# Sidechain swaps in a minibinder for a thioesterase-like protein

The target is a fluoroacetyl-CoA-specific thioesterase-like domain-containing protein from Mycosphaerellales.

Target sequence: MAGGQLKDGTTLTSHFKVLESDLASVVSPDPTDVHARVLATPRVIAFMEMVSARMLVPHLAPGQLSVGVKVDDMTHSAATQVGKEVSVTATFLRKEGKKFLFDVVAADGAGEIGKARHERAIVDEERLMSGARKRAAGGSKI

Starting binder sequence: SDEKEKMAEEMWNEMMAVLREERAEELDENSEFYKKQFAIFKKYHGQNVSEEYFKEYLENFMQLGYQEIEKEEQ

The predicted pose of the binder on its target:
Amino acid sequence: MAGGQLKDGTTLTSHFKVLESDLASVVSPDPTDVHARVLATPRVIAFMEMVSARMLVPHLAPGQLSVGVKVDDMTHSAATQVGKEVSVTATFLRKEGKKFLFDVVAADGAGEIGKARHERAIVDEERLMSGARKRAAGGSKI
Amino acid sequence: SDEKEKMAEEMWNEMMAVLREERAEELDENSEFYKKQFAIFKKYHGQNVSEEYFKEYLENFMQLGYQEIEKEEQ
Repeated sequence: MAGGQLKDGTTLTSHFKVLESDLASVVSPDPTDVHARVLATPRVIAFMEMVSARMLVPHLAPGQLSVGVKVDDMTHSAATQVGKEVSVTATFLRKEGKKFLFDVVAADGAGEIGKARHERAIVDEERLMSGARKRAAGGSKI
Repeated sequence: SDEKEKMAEEMWNEMMAVLREERAEELDENSEFYKKQFAIFKKYHGQNVSEEYFKEYLENFMQLGYQEIEKEEQ
């Protein structure tokens, strides 16, 4: 019985208002960078990860979380001004081993603005943090 | 691992059973549906969890849970 498993083809849509903190000029504040007042590509990626992660939250045991593993074939094909709304829809494609695969599409009021393929894994938070500390300790001994 | 995966499945199944029975369509903090779901959430996540976090959790859960129900009824 697959109760509690995320079903292939399940979707989740979330909405994000483009804030000043989401603009290209804030994400890349180097004074030599010239940026329009539009939603930054890294923030589109962040929204895509957020929606994908939200799909997994009801399937987590206590002490678990999901982490991003990969973002593939990301395109950001249209600009969205501050104050406008972006909708992001994640579609769960399938589980492959320990990885959860998603197609993610972002759109604004004028249409699609981006898409990507995204992979996430479910991990134990304490194991994740222990591993990070262990790597930092080992990495300092070169 | 297997134990945590089984726990996650048990929690999902308990929350889905309430959704199938009650068919709540809106988040109403005073409803029996909300109280039952919060009790299940606390059973698995502990008694001192944030209710603000739970409300967001429940909204996402309902959207996903209804898709499963709709597929079953087709």

All structures and effects described here come from computation, and none has been measured in an experiment.

## 1. What does reversing a charge with E9K do?

E9, on the binder's first helix, only grazes target Q5. The swap to lysine is a predicted loss, so the starting design remains the parent, the design on which the next mutant is built. The mutant cannot be placed reliably on the target. This spot may prefer an acidic side chain, though so faint a contact explains little.

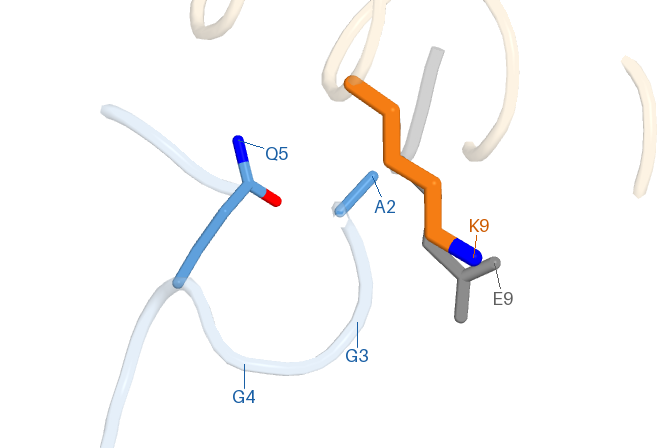
E9K near target A2, G3, G4 and Q5, with the old side chain in gray, the new one in orange and target residues in blue. The close-ups each come from a single predicted structure, whose polar contacts are dashed; the text counts only contacts that most of the models share.

## 2. How does M7G change the first helix's contacts?

Binder M7 rests against target P62. Removing its side chain is expected to hurt, and the parent stays. G7 makes no lasting contact, and binder K4, A8 and H45 lose packing against target Q64, A61 and P62, respectively. New contacts form at target T10 and L12, but apparently cannot replace methionine's nonpolar support of the P62 loop.

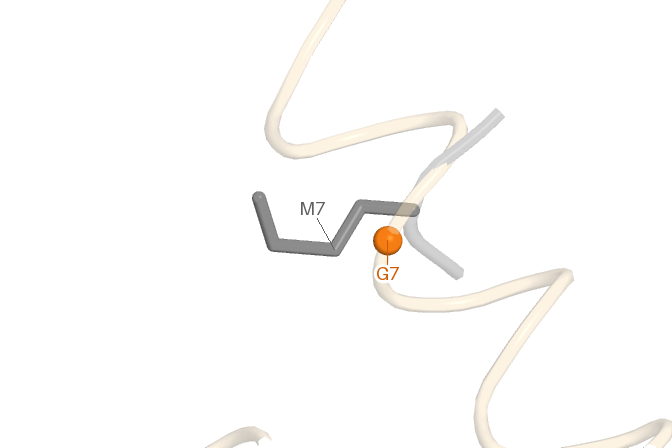
M7G, with the old binder laid onto the new pose and no target residue close enough to draw.

## 3. What follows when E68Q removes a charge?

E68, on the binder's third helix, brushes target Q5 and K7. The mutant scores below the parent and is dropped. Q68 packs against target K7 and binder E56 gains a salt bridge to target R54, while binder Q63 loses its hydrogen bond to the target T13 backbone. That loss, or weaker attraction to K7, may be responsible.

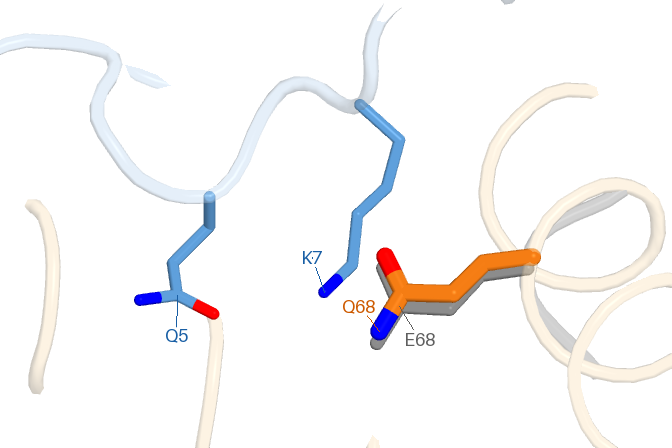
E68Q beside target Q5 and K7.

## 4. How does K71Q fare?

Near the end of the binder's third helix, K71 hydrogen-bonds to the backbone of target D8. Glutamine is predicted to be neutral, and the parent is unchanged. Q71 only skims target K7. Binder E9 gains a hydrogen bond to target Q5 as binder Q67 loses one to target T11, so the changes may roughly cancel.

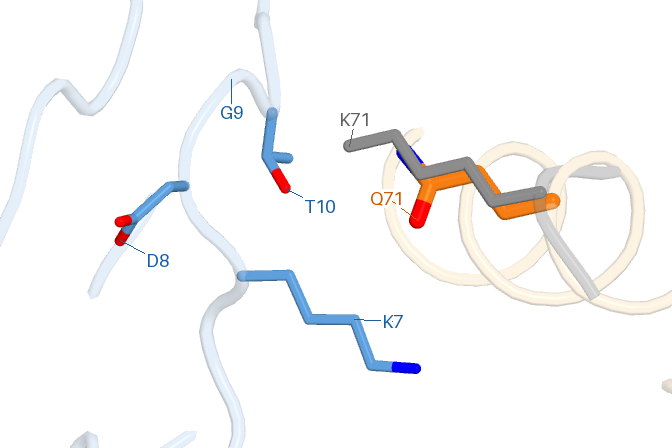
K71Q with target K7, D8, G9 and T10.

## 5. What does a nonpolar side chain do in N60L?

N60, on the binder's third helix, hardly reaches target L12 and R54. Leucine brings a large predicted gain, and this mutant becomes the parent.

Binder L60 nestles against target L12, R54 and V57. Leucine probably suits this patch because the two hydrophobic side chains and arginine's carbon stem offer a greasy surface. That appears to outweigh the loss of binder L64's contact with target L12 and of hydrogen bonds to target T11 and T13.

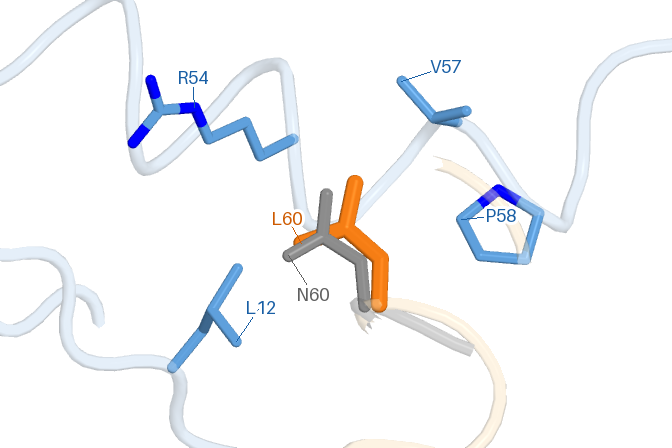
N60L among target L12, R54, V57 and P58.

## 6. What happens when A24P puts proline in a loop?

Binder A24 lies in a loop and has no regular contact with the target. The swap is predicted to be strongly deleterious and is not kept. No dependable bound arrangement emerges. Contacts do not explain this, but proline's restricted backbone might distort the loop and shift the helices.

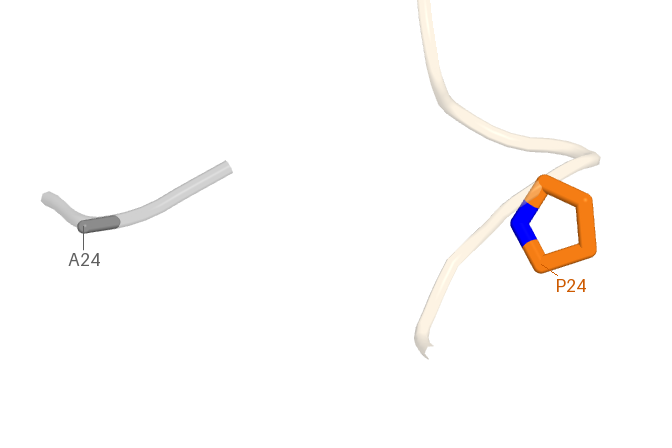
A24P laid onto the parent's pose, with no target residue near enough to show.

## 7. What is the effect of a small polar residue in M7S?

The parent still has M7 packed against target P62. With serine there, the mutant scores far below the parent, so methionine stays. Its position on the target is uncertain. Like glycine, serine presumably lacks the reach and nonpolar surface to cover the proline ring.

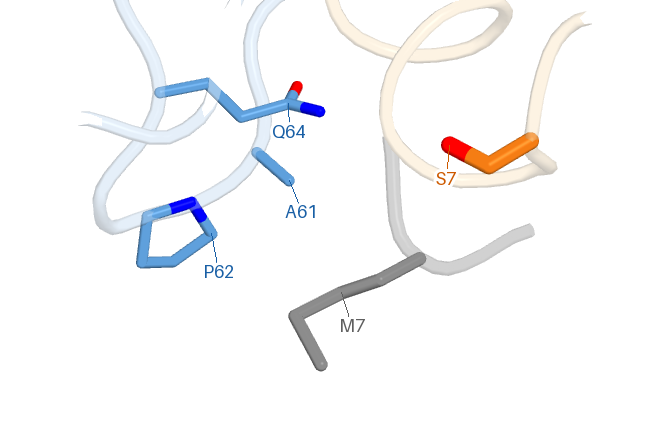
M7S laid onto the parent's pose, near target A61, P62 and Q64.

## 8. What comes of adding a charge with Q63R?

Q63, on the binder's third helix, lies against target L12. Arginine is expected to make little difference and is not carried forward. R63 keeps that packing and adds a hydrogen bond to the target T13 backbone. The bond may simply replace one with water, for little net benefit.

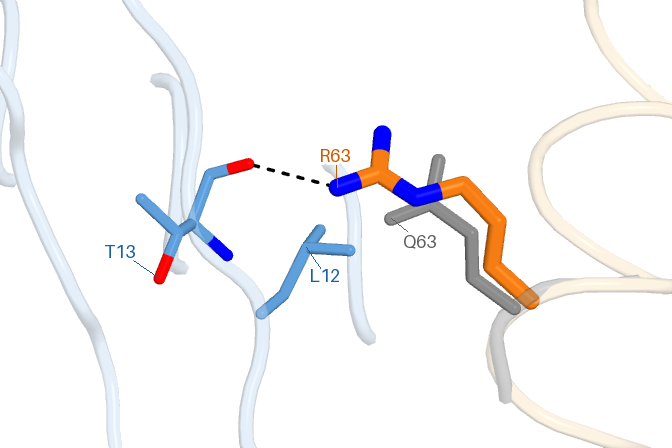
Q63R next to target L12 and T13.

## 9. How does a branched side chain behave in Y57V?

Binder Y57, on the third helix, leans on target V57 and P58. Valine is predicted to weaken binding greatly, and the parent stands. The mutant has no trustworthy placement. A short side chain with no polar group probably cannot engage this edge of the target's loop.

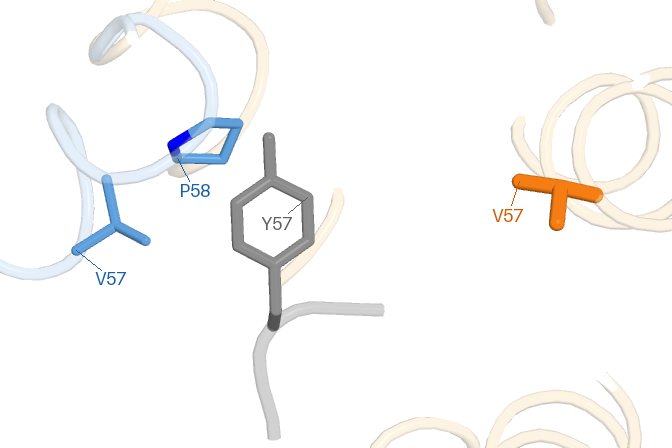
Y57V laid onto the parent's pose, by target V57 and P58.

## 10. What about a flexible side chain in Y57M?

Methionine now replaces the same binder tyrosine that contacts target V57 and P58. The result is a large predicted loss, and the swap is discarded. Again the complex cannot be modelled with confidence. Length and hydrophobicity alone seem insufficient here, and methionine has neither tyrosine's flat surface nor its hydrogen-bond donor.

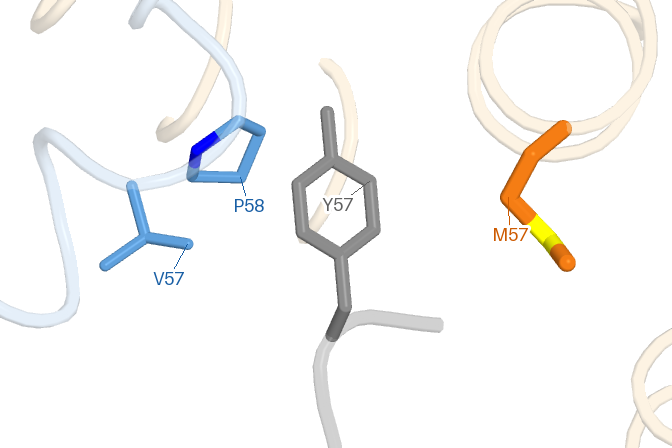
Y57M overlaid on the parent's pose, with target V57 and P58.

## 11. And what about a charged one in Y57R?

This mutant puts arginine in place of binder Y57, the ring against target V57 and P58. The swap is predicted to strengthen binding, making N60L+Y57R the new parent.

R57 packs against target V57 and hydrogen-bonds to the backbone of target V57 and L60. Binder H45 also gains a bond to the target L60 backbone. Meanwhile, binder L60 trades target L12 for P58, and binder L64 regains target L12. Arginine probably helps by reaching backbone carbonyls with donors that valine and methionine lack.

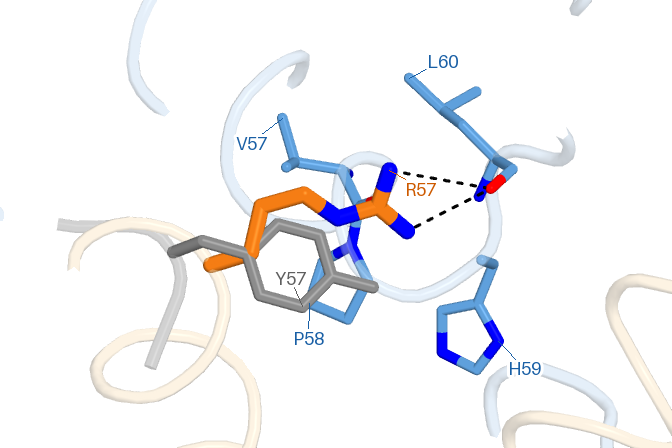
Y57R alongside target V57, P58, H59 and L60.

## 12. What does trading an acid for leucine do in E9L?

In the current parent, binder E9 touches target G4 and Q5 and hydrogen-bonds to Q5. Leucine is expected to hurt, so glutamate is retained. L9 keeps only the packing on Q5, while binder H45 loses its backbone bond and binder L64 leaves target L12. Together with E9K, this suggests that the position favors a hydrogen-bond acceptor.

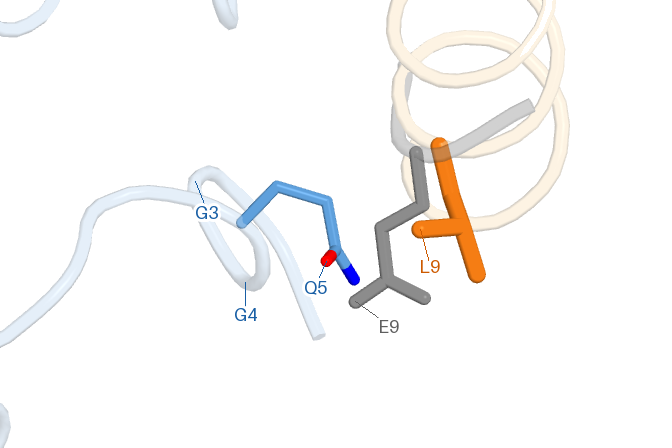
E9L near target G3, G4 and Q5.

## 13. How does a larger ring fare in H45Y?

H45, on the binder's second helix, packs against target A61 and P62 and bonds to the target L60 backbone. The mutant scores about level with the parent, which keeps its place. Y45 preserves those contacts and adds a bond to the target A61 backbone, and binder R57 picks up target P58. Either polar ring seems able to do the job.

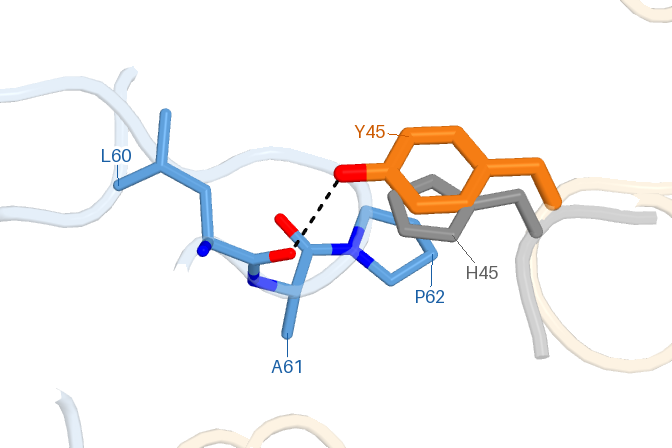
H45Y against target L60, A61 and P62.

## 14. What happens when K4R exchanges one base for another?

K4, on the binder's first helix, packs against target A61 and Q64, hydrogen-bonds to the target P62 backbone and forms a salt bridge with target D124. Arginine is predicted to be strongly deleterious, and lysine stays.

R4 holds all these contacts except A61, and binder H45 loses its bond to target L60. The bulkier tip may disturb the fit around the loop, but such modest changes do not fully explain the size of the effect.

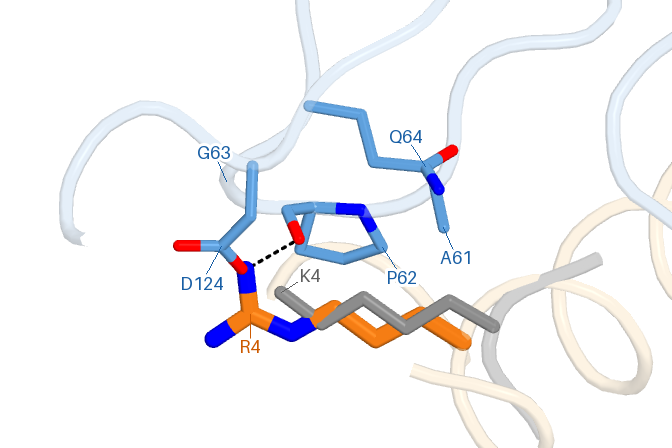
K4R with target A61, P62, G63, Q64 and D124.

## 15. What does shortening a side chain with L60A do?

Binder L60 sits against target R54, V57 and P58. The alanine mutant scores far below the parent and is set aside. A60 reaches only P58, which binder R57 now also touches. A lone methyl group probably leaves too much of the nonpolar patch uncovered.

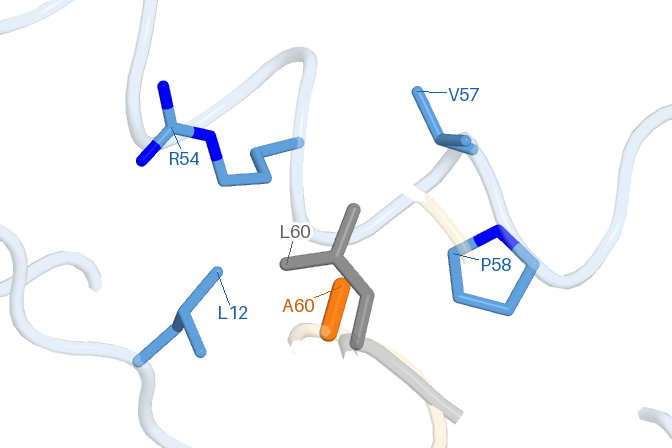
L60A facing target L12, R54, V57 and P58.

## 16. What does an acid near target R54 do in L60E?

Glutamate replaces the binder leucine that contacts target R54, V57 and P58. Binding is predicted to weaken sharply, so the parent remains.

E60 packs against target L12 and R54 and forms a salt bridge with R54, and binder Q63 regains its bond to target T13. However, binder R57 now lies close to the like-charged R54 and loses its bond to target V57, while binder H45 loses its hold on target L60 and P62. The ion pair apparently cannot repay the lost hydrophobic cover and loop contacts.

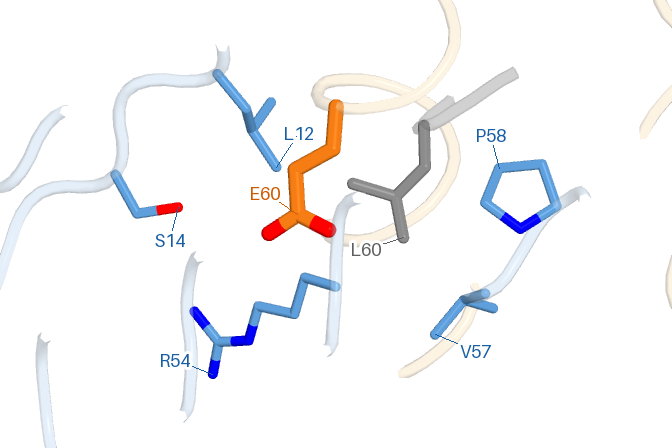
L60E among target L12, S14, R54, V57 and P58.

## The best design and what this target favors

The best design is N60L+Y57R, which scores far above the starting binder and has a confidently predicted interface.

Final sequence: SDEKEKMAEEMWNEMMAVLREERAEELDENSEFYKKQFAIFKKYHGQNVSEEYFKERLELFMQLGYQEIEKEEQ

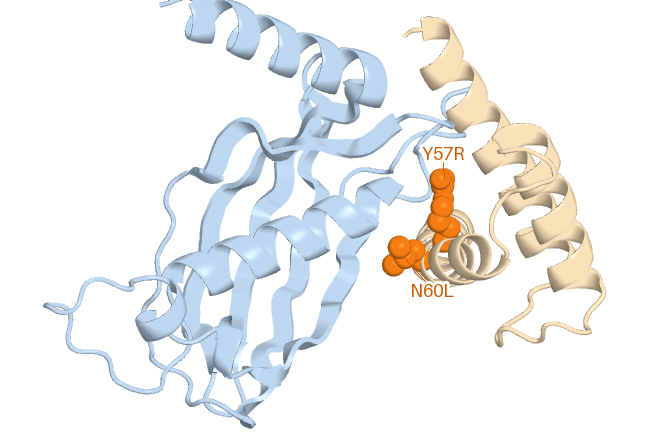
The final complex, with the target in pale blue, the binder in pale orange and the side chains changed by N60L+Y57R as orange spheres.

The predictions favor a binder that grips the target from R54 through the loop ending near Q64. At binder position 60 they prefer a substantial hydrophobic side chain, with leucine ahead of asparagine, alanine and glutamate. At position 57 they prefer a long hydrogen-bond donor, arginine, that reaches the target backbone.

On the binder's first helix, they favor lysine at 4 for target D124 and the loop, methionine at 7 for target P62, and glutamate at 9 for target Q5. Binder position 45 accepts histidine or tyrosine, and positions 63 and 71 tolerate the polar swaps tried.

They argue against shrinking binder residues 7 or 60, putting valine or methionine at 57, neutralizing E68 and introducing proline at 24. They also caution that keeping a charge, as in K4R, or adding a salt bridge, as in L60E, can be costly when the surrounding contacts shift.